Interviewer: The target is a response regulator receiver domain-containing protein from Bacillota.

Target sequence: MKILYIEDELDKANQVKMAITNYLNDVDVCIKMSYTTGIIAIKKNCYDVILIDMSLPLYDVKYDSDEDNDFETFAGIDIMKEMDRIGNKTAVIVITAFDVLGKNDKQVNIKQLDKDIKNEFGNQYLGIVQYDSSSLEWHQILINYIKKVHDENITSR

Starting nanobody, numbered sequentially along the chain: QVQLVESGGGVVQTGDSLMLSCTVSGHISKFSSKGWFRQTPRKQREFVAAIDNYIGSTIYGNSVKGRFTVSRDNAKNMVYLRMNSLKPEDTAVYFCAVLYSMFYRDDLLSNVDYWGQGTQVTVSS

Modelled complex:
């Protein structure tokens, strides 16, 4: 099984990768650390599932204005939109450390975000996992989503 | 199936304010954006401003930052452009647009799914 994981925070990326490799055998996890490198990987390779942090940097980090840059908060949606536009149907799981996304009065909680993503992207979107470095509960949630992809691949042969 | 109708264009003087409105008819994604481009007779179609439908984040073209404000009314499926401190250089046809993405493209024009007909804004000296 090949997994692409798009995540810019190295400690979180390593903990998620370790959780996957500790619970599952014969899994190759590729990590990309930006929207741009993630999209390049999606276009160049075939993956069984893609894990995405919702908030990601752009490849070009020279922009210095941070007022009106809330799009970085929802880079994961833009990845799914690009996948949809190019016809890539790979299953997607969102992994976020936050229960609320956005800034100030421009926020959405992850329960509402999960519903809105599911409504827009349908069965390609498997669900959202709230990462918490102080607990192990998210491990089983994540592994259950990944196992759904493995079971569907076996039955679709 | 999606149509955009601009209104509020006209002739004003340097230093005046003007507000453009655009009604979007038809269904668009909650994750789309609405915005404004402008075009002069010399065929420069320039990005002006856009606002995200989901959380209302905004981006502006460099030539209009601090002078123009984009806003929306999702219940009425409308987008607005308030233009303050107008200059003769702002004279253009202003187009309402629905954008697929505001952020992760080489060219914002390539992200436009739907265009309006345009409304003329003329700023006198």
């Amino acid at each position: 099984m090949k997994i692409l994981y798009i995540e810019d925070e190295l400690d979180k990326a390593n903990q998620v990768k370790m959780a996957i490799t500790n619970y599952l055998n014969d899994v190759d996890v590729c990590i990309k650390m930006s929207y741009t490198t993630g999209i390049i990987a999606i276009k160049k390779n075939c993956y069984d599932v893609i894990l995405i942090d919702m908030s990601l940097p752009l490849y070009d980090v020279k922009y210095d204005s941070d007022e009106d840059n809330d799009f970085e908060t929802f880079a994961g949606i833009d990845i799914m939109k690009e996948m949809d536009r190019i016809g890539n149907k790979t299953a997607v799981i969102v992994i976020t450390a936050f229960d609320v996304l956005g800034k100030n009065d421009k926020q959405v909680n992850i329960k509402q975000l999960d519903k809105d993503i599911k409504n827009e992207f349908g069965n390609q979107y498997l669900g959202i996992v709230q990462y918490d470095s102080s607990s192990l509960e998210w491990h089983q949630i994540l592994i259950n989503y990944i196992k759904k992809v493995h079971d569907e691949n076996i039955t679709s042969r | 199936q999606v149509q955009l109708v601009e209104s509020g264009g006209g002739v004003v003087q340097t230093g005046d304010s003007l507000m453009l409105s655009c009604t979007v008819s038809g269904h668009i994604s909650k994750f789309s954006s609405k915005g404004w481009f402008r075009q002069t007779p010399r065929k420069q179609r320039e990005f002006v401003a856009a606002i995200d439908n989901y959380i209302g984040s905004t981006i502006y073209g460099n030539s209009v930052k601090g002078r123009f404000t984009v806003s929306r009314d999702n219940a009425k499926n409308m987008v607005y452009l308030r233009m303050n401190s107008l200059k003769p250089e702002d004279t253009a046809v202003y187009f309402c647009a629905v954008l697929y993405s505001m952020f992760y493209r080489d060219d914002l024009l390539s992200n436009v799914d739907y265009w309006g007909q345009g409304t003329q804004v003329t700023v006198s000296s």

All structures and binding effects here are predictions, not measurements, and may be mistaken.

Does the binder edit Leu109 to Glu weaken or strengthen binding to the target?

Designer: It strengthens predicted binding, so Glu109 is carried forward. This CDR3 position makes no lasting contact with the target as either leucine or glutamate, so the contacts don't explain the gain.

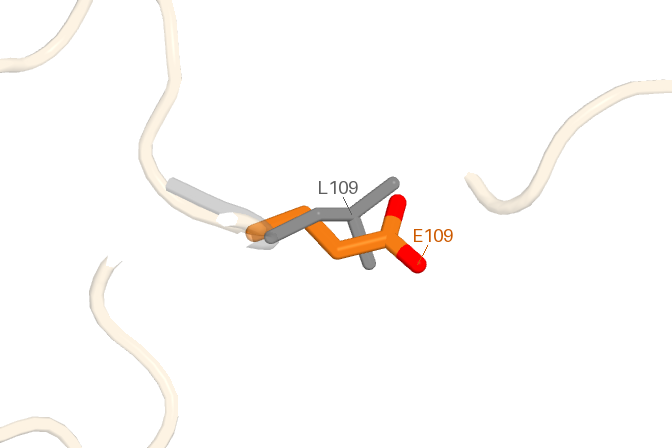
Leu109 to Glu, with the old side chain gray and the new one orange; target residues, blue in close-ups, are too distant to appear here. Dashes in these pictures mark polar contacts in a single prediction; the text goes by what most predictions agree on, which may be fewer bonds.

Interviewer: Tell me what Phe31 to Tyr with Tyr54 to Met does to affinity.

Designer: It lowers predicted affinity sharply, and the pair is dropped. Beforehand, Phe31 in CDR1 rests against the target's Ile77, Leu113, Asp116, Ile117 and Glu120. Tyr54 in CDR2 meets target Phe74 and Leu113 and hydrogen-bonds to Asp116. The variant cannot be placed reliably. Adding a hydroxyl near hydrophobic residues or losing Tyr54's ring and hydrogen bond could each be responsible.

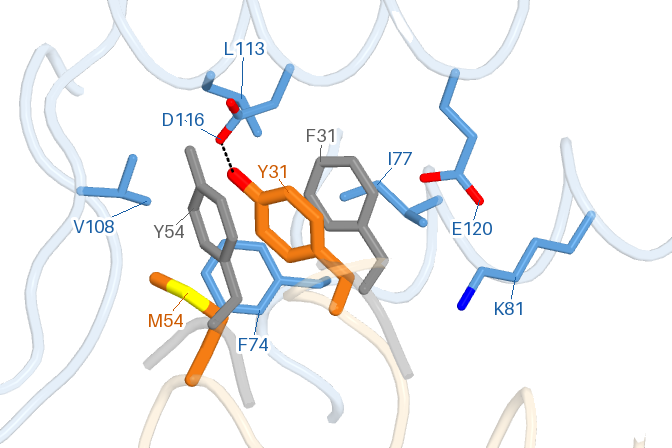
Phe31 to Tyr and Tyr54 to Met, with target Phe74, Ile77, Leu113 and Asp116.

Interviewer: How would you categorise Tyr100 to Phe with Asn111 to Glu: affinity-enhancing, reducing or neutral?

Designer: Affinity-enhancing in the prediction, and both CDR3 edits stay. Phe100 keeps tyrosine's packing and backbone hydrogen bond with target Lys81 and also reaches Arg85, while Glu111 has no steady partner. The binder shifts, bringing its Phe31 against target Lys81 and its Met102 against target Phe74 and Ile77, as its Ile55 leaves target Thr73. The extra packing may help, but neither edit can be credited alone.

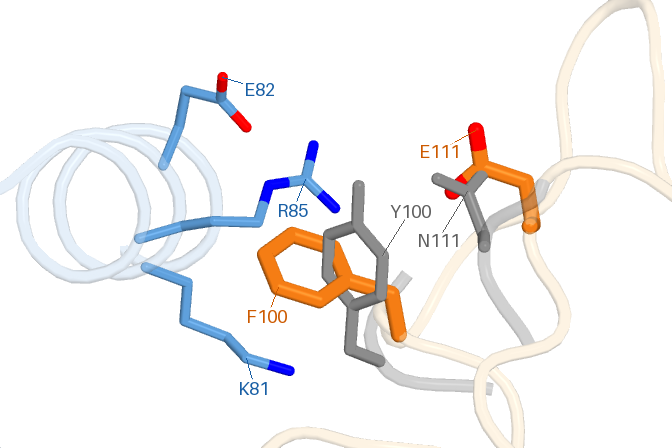
Tyr100 to Phe and Asn111 to Glu, with target Lys81, Glu82 and Arg85.

Interviewer: Is binding worse or better with Gly56 to Glu?

Designer: Worse, as modelled, so glycine stays. This CDR2 residue only grazes target Lys106, whereas glutamate lies against it and forms a salt bridge. Binder Phe103 also gains a backbone hydrogen bond to target Asp78, but binder Phe31 loses its packing against target Lys81. Perhaps the new charge pair does not repay the cost of shedding water and disturbing that packing.

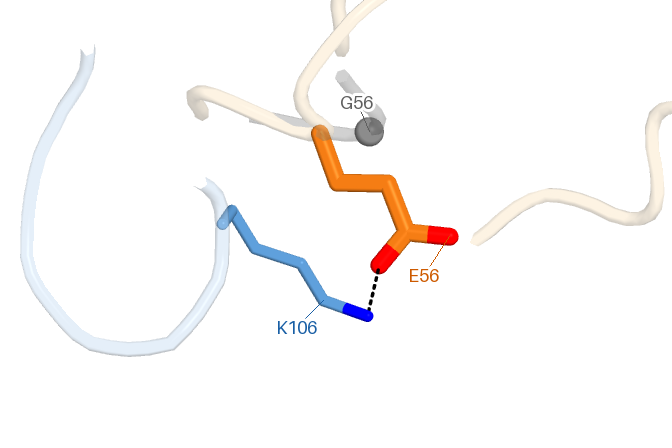
Gly56 to Glu, with target Lys106.

Interviewer: Any binding benefit from Gly56 to Phe with Asp106 to Tyr?

Designer: No predicted benefit and no real harm, so neither is kept. The ring at 56 leans on target Lys106. In CDR3, binder Asp106 only brushes target Tyr59, and its replacement finds no stable contact. Two added aromatic rings seem to buy little here.

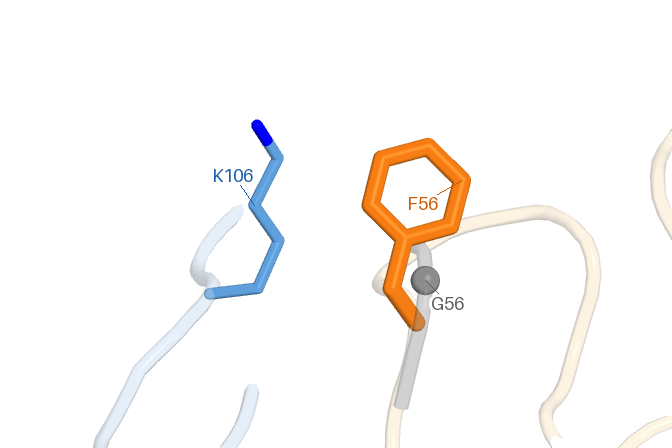
Gly56 to Phe, with target Lys106.

Interviewer: Does Tyr54 to Arg with Arg105 to Lys weaken or strengthen binding?

Designer: It greatly weakens predicted binding, and both are discarded. Tyr54 sits against the target's Phe74, Val108 and Leu113 while hydrogen-bonding to Asp116, and Arg105 in CDR3 touches target Leu58. No dependable arrangement emerges for the variant. Arginine could in principle pair with Asp116, but its charge may suit the hydrophobic neighbours poorly. This step cannot separate the two edits.

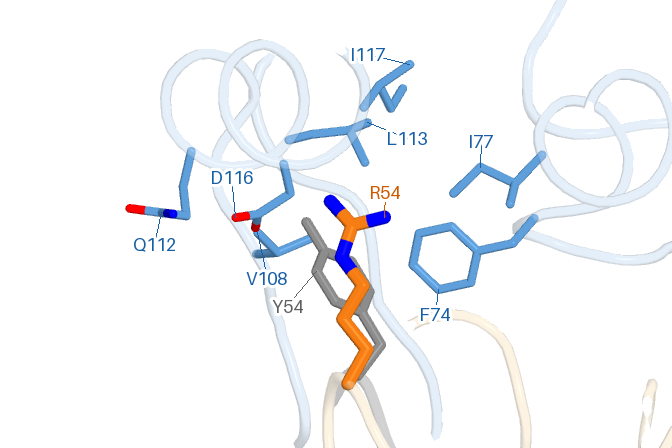
Tyr54 to Arg, with the variant laid onto the earlier design's pose, beside target Phe74, Val108, Leu113 and Asp116.

Interviewer: Tell me what Ser29 to Trp, Phe31 to Tyr, Ser32 to Asn and Phe100 to Asn together do to affinity.

Designer: They lower computed affinity by a wide margin, leaving the best design so far unchanged. In that design, Ser29 in CDR1 hydrogen-bonds to target Glu120, Phe31 nestles among target Ile77, Ile117 and Phe121, Ser32 skims target Lys81, and Phe100 covers target Lys81 and Arg85. The variant's placement is uncertain. Crowding in CDR1 and lost nonpolar surface at 100 are both plausible causes.

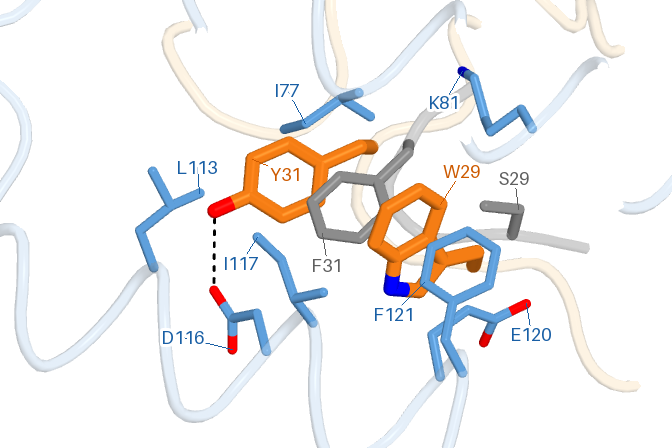
Phe31 to Tyr and Ser29 to Trp, with target Ile77, Ile117, Glu120 and Phe121.

Interviewer: Categorise this CDR3 set: Met102 to Leu, Phe103 to Arg, Tyr104 to Asn and Asp113 to Thr.

Designer: It is predicted to be affinity-enhancing, and all four are carried forward. The binder settles differently, and position 102 trades target Phe74 and Ile77 for Phe71. Where Phe103 lies against target Glu72, Ala75 and Asp78, Arg103 meets target Tyr35, forms a salt bridge with Asp78 and hydrogen-bonds to the backbone of Phe71. Binder positions 104 and 113 have no steady contact before or after.

Elsewhere, binder Ile59 reaches target Phe71, binder Glu111 pairs with target Arg85, and binder Ile55 leaves target Val108. The gain may come from this wider rearrangement.

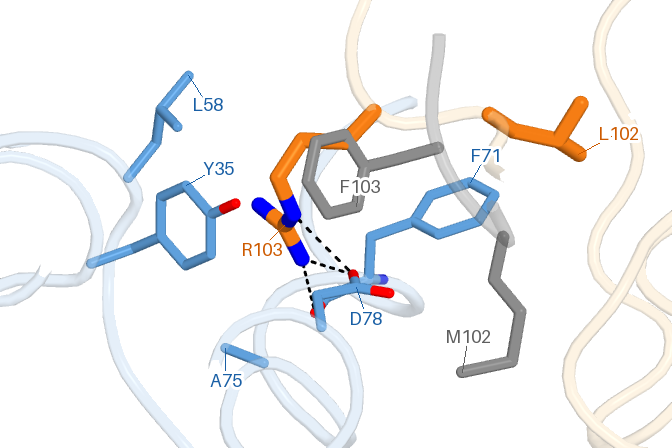
Phe103 to Arg and Met102 to Leu, with the old binder laid onto the new pose, beside target Tyr35, Phe71 and Asp78.

Interviewer: Is binding worse or better with Arg103 to Ala?

Designer: Neither; predicted binding is about the same, and arginine stays. Alanine gives up the salt bridge and hydrogen bond but still touches target Tyr35 and Asp78, while binder Ile55 picks up target Gly102. Arginine's polar contacts apparently add little overall, however convincing they look.

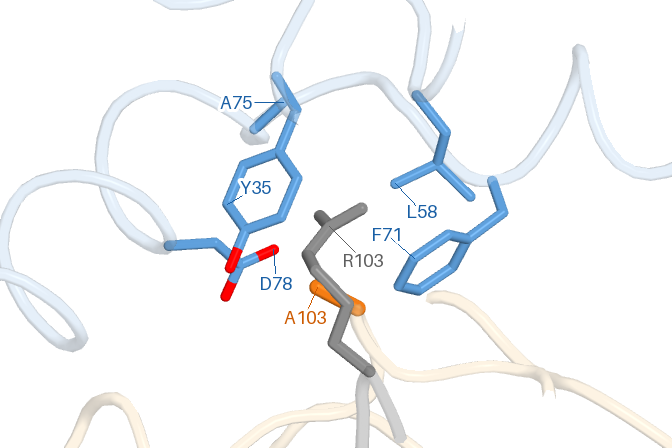
Arg103 to Ala, with target Tyr35, Phe71 and Asp78.

Interviewer: Any binding benefit from Tyr54 to Val?

Designer: None. It is a large predicted liability and is rejected. Tyrosine spans target Ile77, Val108 and Leu113 and hydrogen-bonds to Asp116, whereas valine reaches only Phe74. New contacts from binder Ile55 to target Thr73 and binder Arg103 to target Ala75 do not compensate. This step isolates position 54 and suggests that being hydrophobic is not enough: the ring's reach, its hydroxyl or both seem to matter.

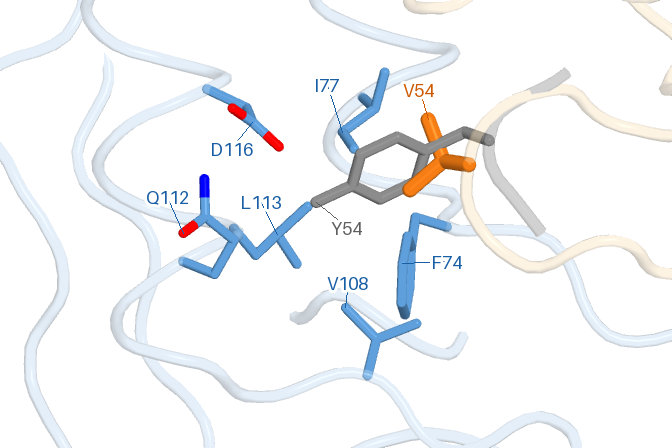
Tyr54 to Val, with target Phe74, Ile77, Val108, Leu113 and Asp116.

Interviewer: Does Ser57 to Lys with Glu111 to Asp weaken or strengthen binding?

Designer: It weakens modelled binding, so neither is adopted. Position 57 in CDR2 leaves target Phe71 for a salt bridge with Glu72, and binder Ile59 and Leu102 lose Phe71 too. Asp111, one carbon shorter than glutamate, loses the salt bridge to target Arg85 and scarcely reaches it. Either loss could outweigh the new charge pair.

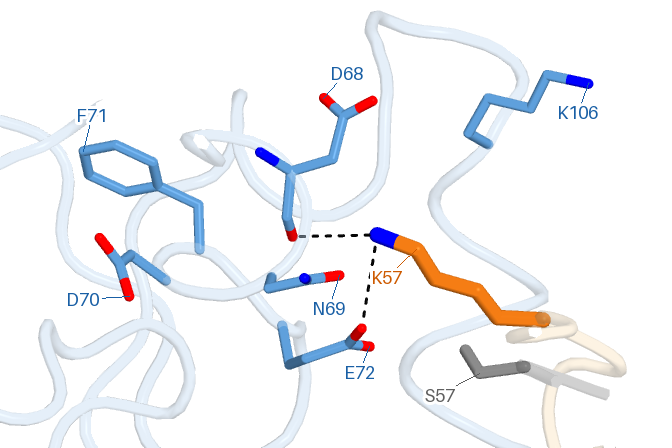
Ser57 to Lys, with target Asp68, Phe71 and Glu72.

Interviewer: Tell me what Leu102 to Ser does to affinity.

Designer: It lowers expected affinity, so leucine remains. Leucine presses against target Phe71, while the small, polar serine holds no steady contact. Binder Gly56 gains a backbone hydrogen bond to target Lys106, but that appears a poor exchange for nonpolar cover over the aromatic ring.

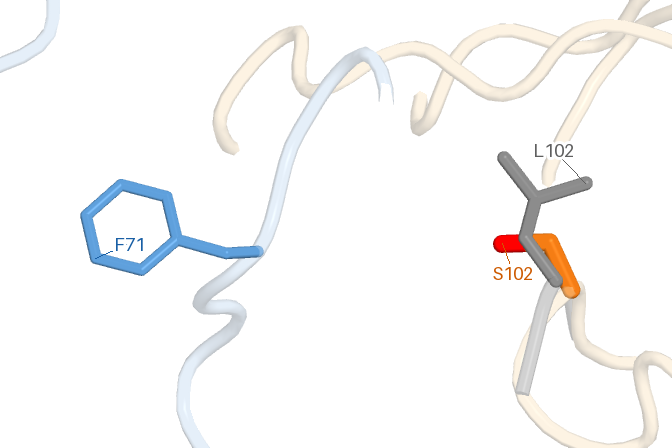
Leu102 to Ser, with target Phe71.

Interviewer: How would you categorise Ile55 to Phe with Ser57 to Lys?

Designer: Roughly affinity-neutral in the prediction, and the pair is not kept. In CDR2, Ile55 touches target Phe74, and phenylalanine extends that to Ile77 and Val108. But Lys57 keeps only a trace of serine's contact with target Phe71. Binder Phe31, Tyr54 and Leu102 also lose packing against target Lys81, Val108 and Phe71, respectively. The gains and losses may cancel.

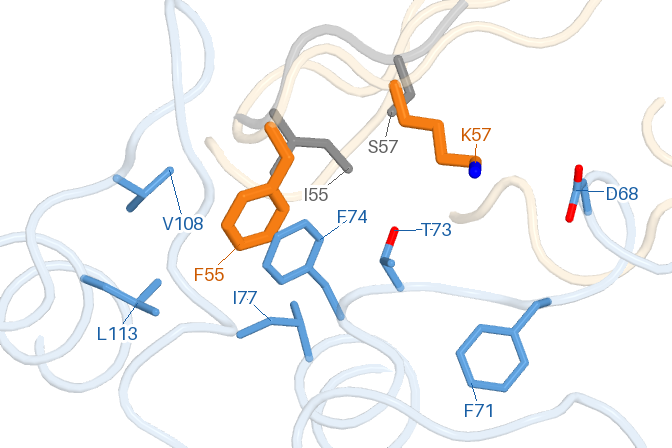
Ile55 to Phe and Ser57 to Lys, with target Phe71, Phe74, Ile77 and Val108.

Interviewer: Is binding worse or better with Phe31 to Ile and Tyr54 to Val?

Designer: Far worse, by prediction, so both rings stay. Together they cover the target's Ile77, Val108, Leu113, Ile117 and Phe121, and the variant has no trustworthy docked position. Shorter, branched side chains probably cannot fill that surface. Since Val54 is very damaging alone, the effect of Ile31 remains unclear.

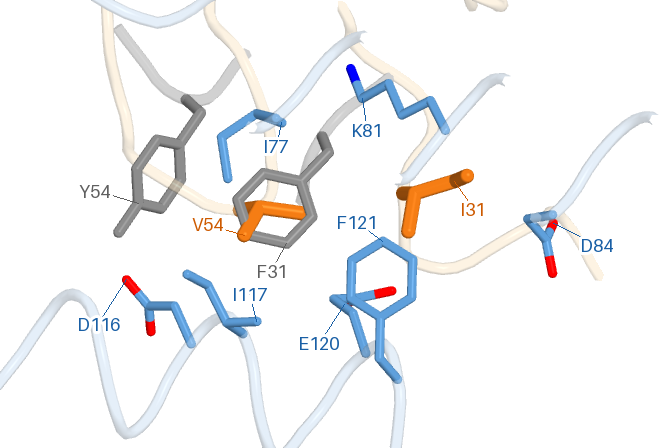
Phe31 to Ile and Tyr54 to Val, with target Ile77, Asp116, Ile117 and Phe121.

Interviewer: Any binding benefit from Ser29 to Gly with Phe100 to Leu?

Designer: None. The pair is a predicted liability and is set aside. Glycine loses serine's hydrogen bond to target Glu120, while Leu100 retains the contacts with target Lys81 and Arg85. Binder Phe31 trades packing against target Lys81 for Leu113, binder Ser101 hydrogen-bonds to target Asp78, and binder Arg103 meets target Ala75. The missing bond at 29 is a plausible cause, though leucine may also fit less well.

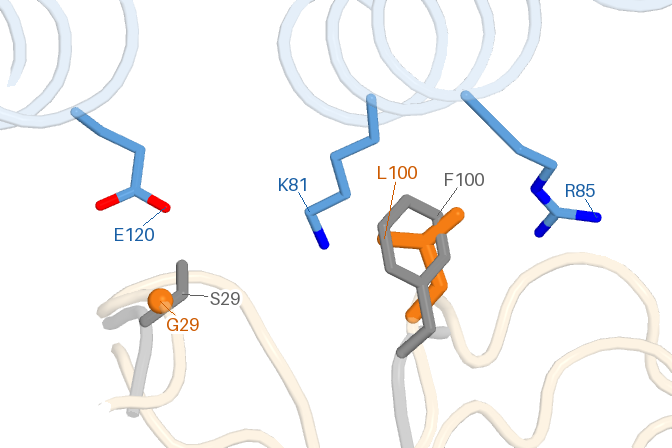
Phe100 to Leu and Ser29 to Gly, with target Lys81, Arg85 and Glu120.

Interviewer: Do Phe31 to Leu, Tyr54 to Leu, Ser57 to Asp and Phe100 to Leu weaken or strengthen binding?

Designer: They weaken predicted binding severely, and none is retained. The edits remove three rings that lie against target residues including Ile77, Lys81 and Asp116, and put a charge where serine meets target Phe71. The variant cannot be positioned with confidence. Leucine may be a poor substitute for flat aromatic surfaces, but the blame cannot be divided among four edits.

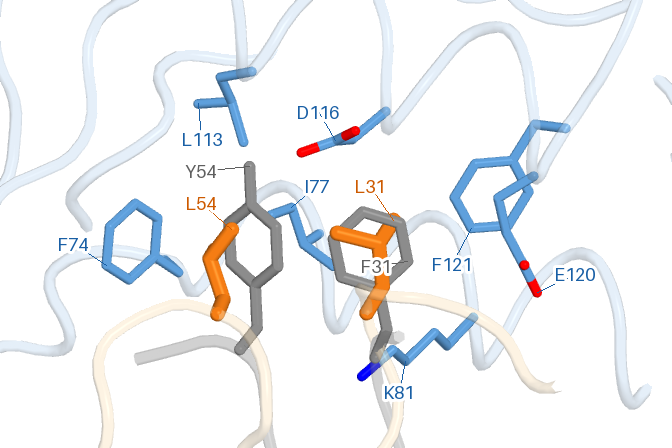
Phe31 to Leu and Tyr54 to Leu, with target Phe74, Ile77, Leu113, Asp116 and Phe121.

Interviewer: Which design is best overall?

Designer: The one combining Tyr100 to Phe, Met102 to Leu, Phe103 to Arg, Tyr104 to Asn, Leu109 to Glu, Asn111 to Glu and Asp113 to Thr, all in CDR3. It is predicted to bind far better than the start, with moderate confidence in the modelled interface.

Final sequence: QVQLVESGGGVVQTGDSLMLSCTVSGHISKFSSKGWFRQTPRKQREFVAAIDNYIGSTIYGNSVKGRFTVSRDNAKNMVYLRMNSLKPEDTAVYFCAVLFSLRNRDDLESEVTYWGQGTQVTVSS

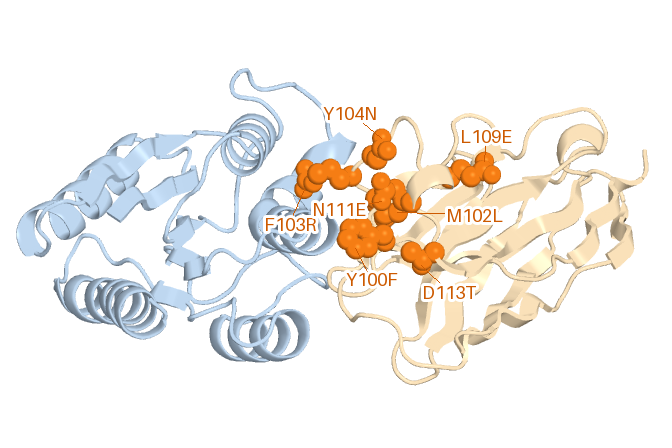
The whole final complex, with the target pale blue, the binder pale orange and side chains that differ from the start as orange spheres.

Interviewer: What does this target want from a binder?

Designer: The predictions favor two aromatic anchors: binder Phe31 against target Ile77, Ile117 and Phe121, and binder Tyr54 against target Ile77, Val108 and Leu113, with a hydrogen bond to Asp116. The evidence is firmer for Tyr54, since Phe31 never changes alone. They also favor a hydrophobic side chain at binder position 102, where leucine joins Ser57 and Ile59 around target Phe71.

Around these, the favored design lays Phe100 across target Lys81 and Arg85, and pairs binder Ser29, Lys30 and Glu111 with target Glu120, Asp116 and Arg85, respectively, though none of those is tested singly. Binder position 103 accepts either arginine or alanine.

The predictions argue against replacing the anchors, making 102 small and polar, or adding a charge simply because an opposite one is nearby. The new salt bridges at binder positions 56 and 57 both come with lost packing and weaker predicted binding.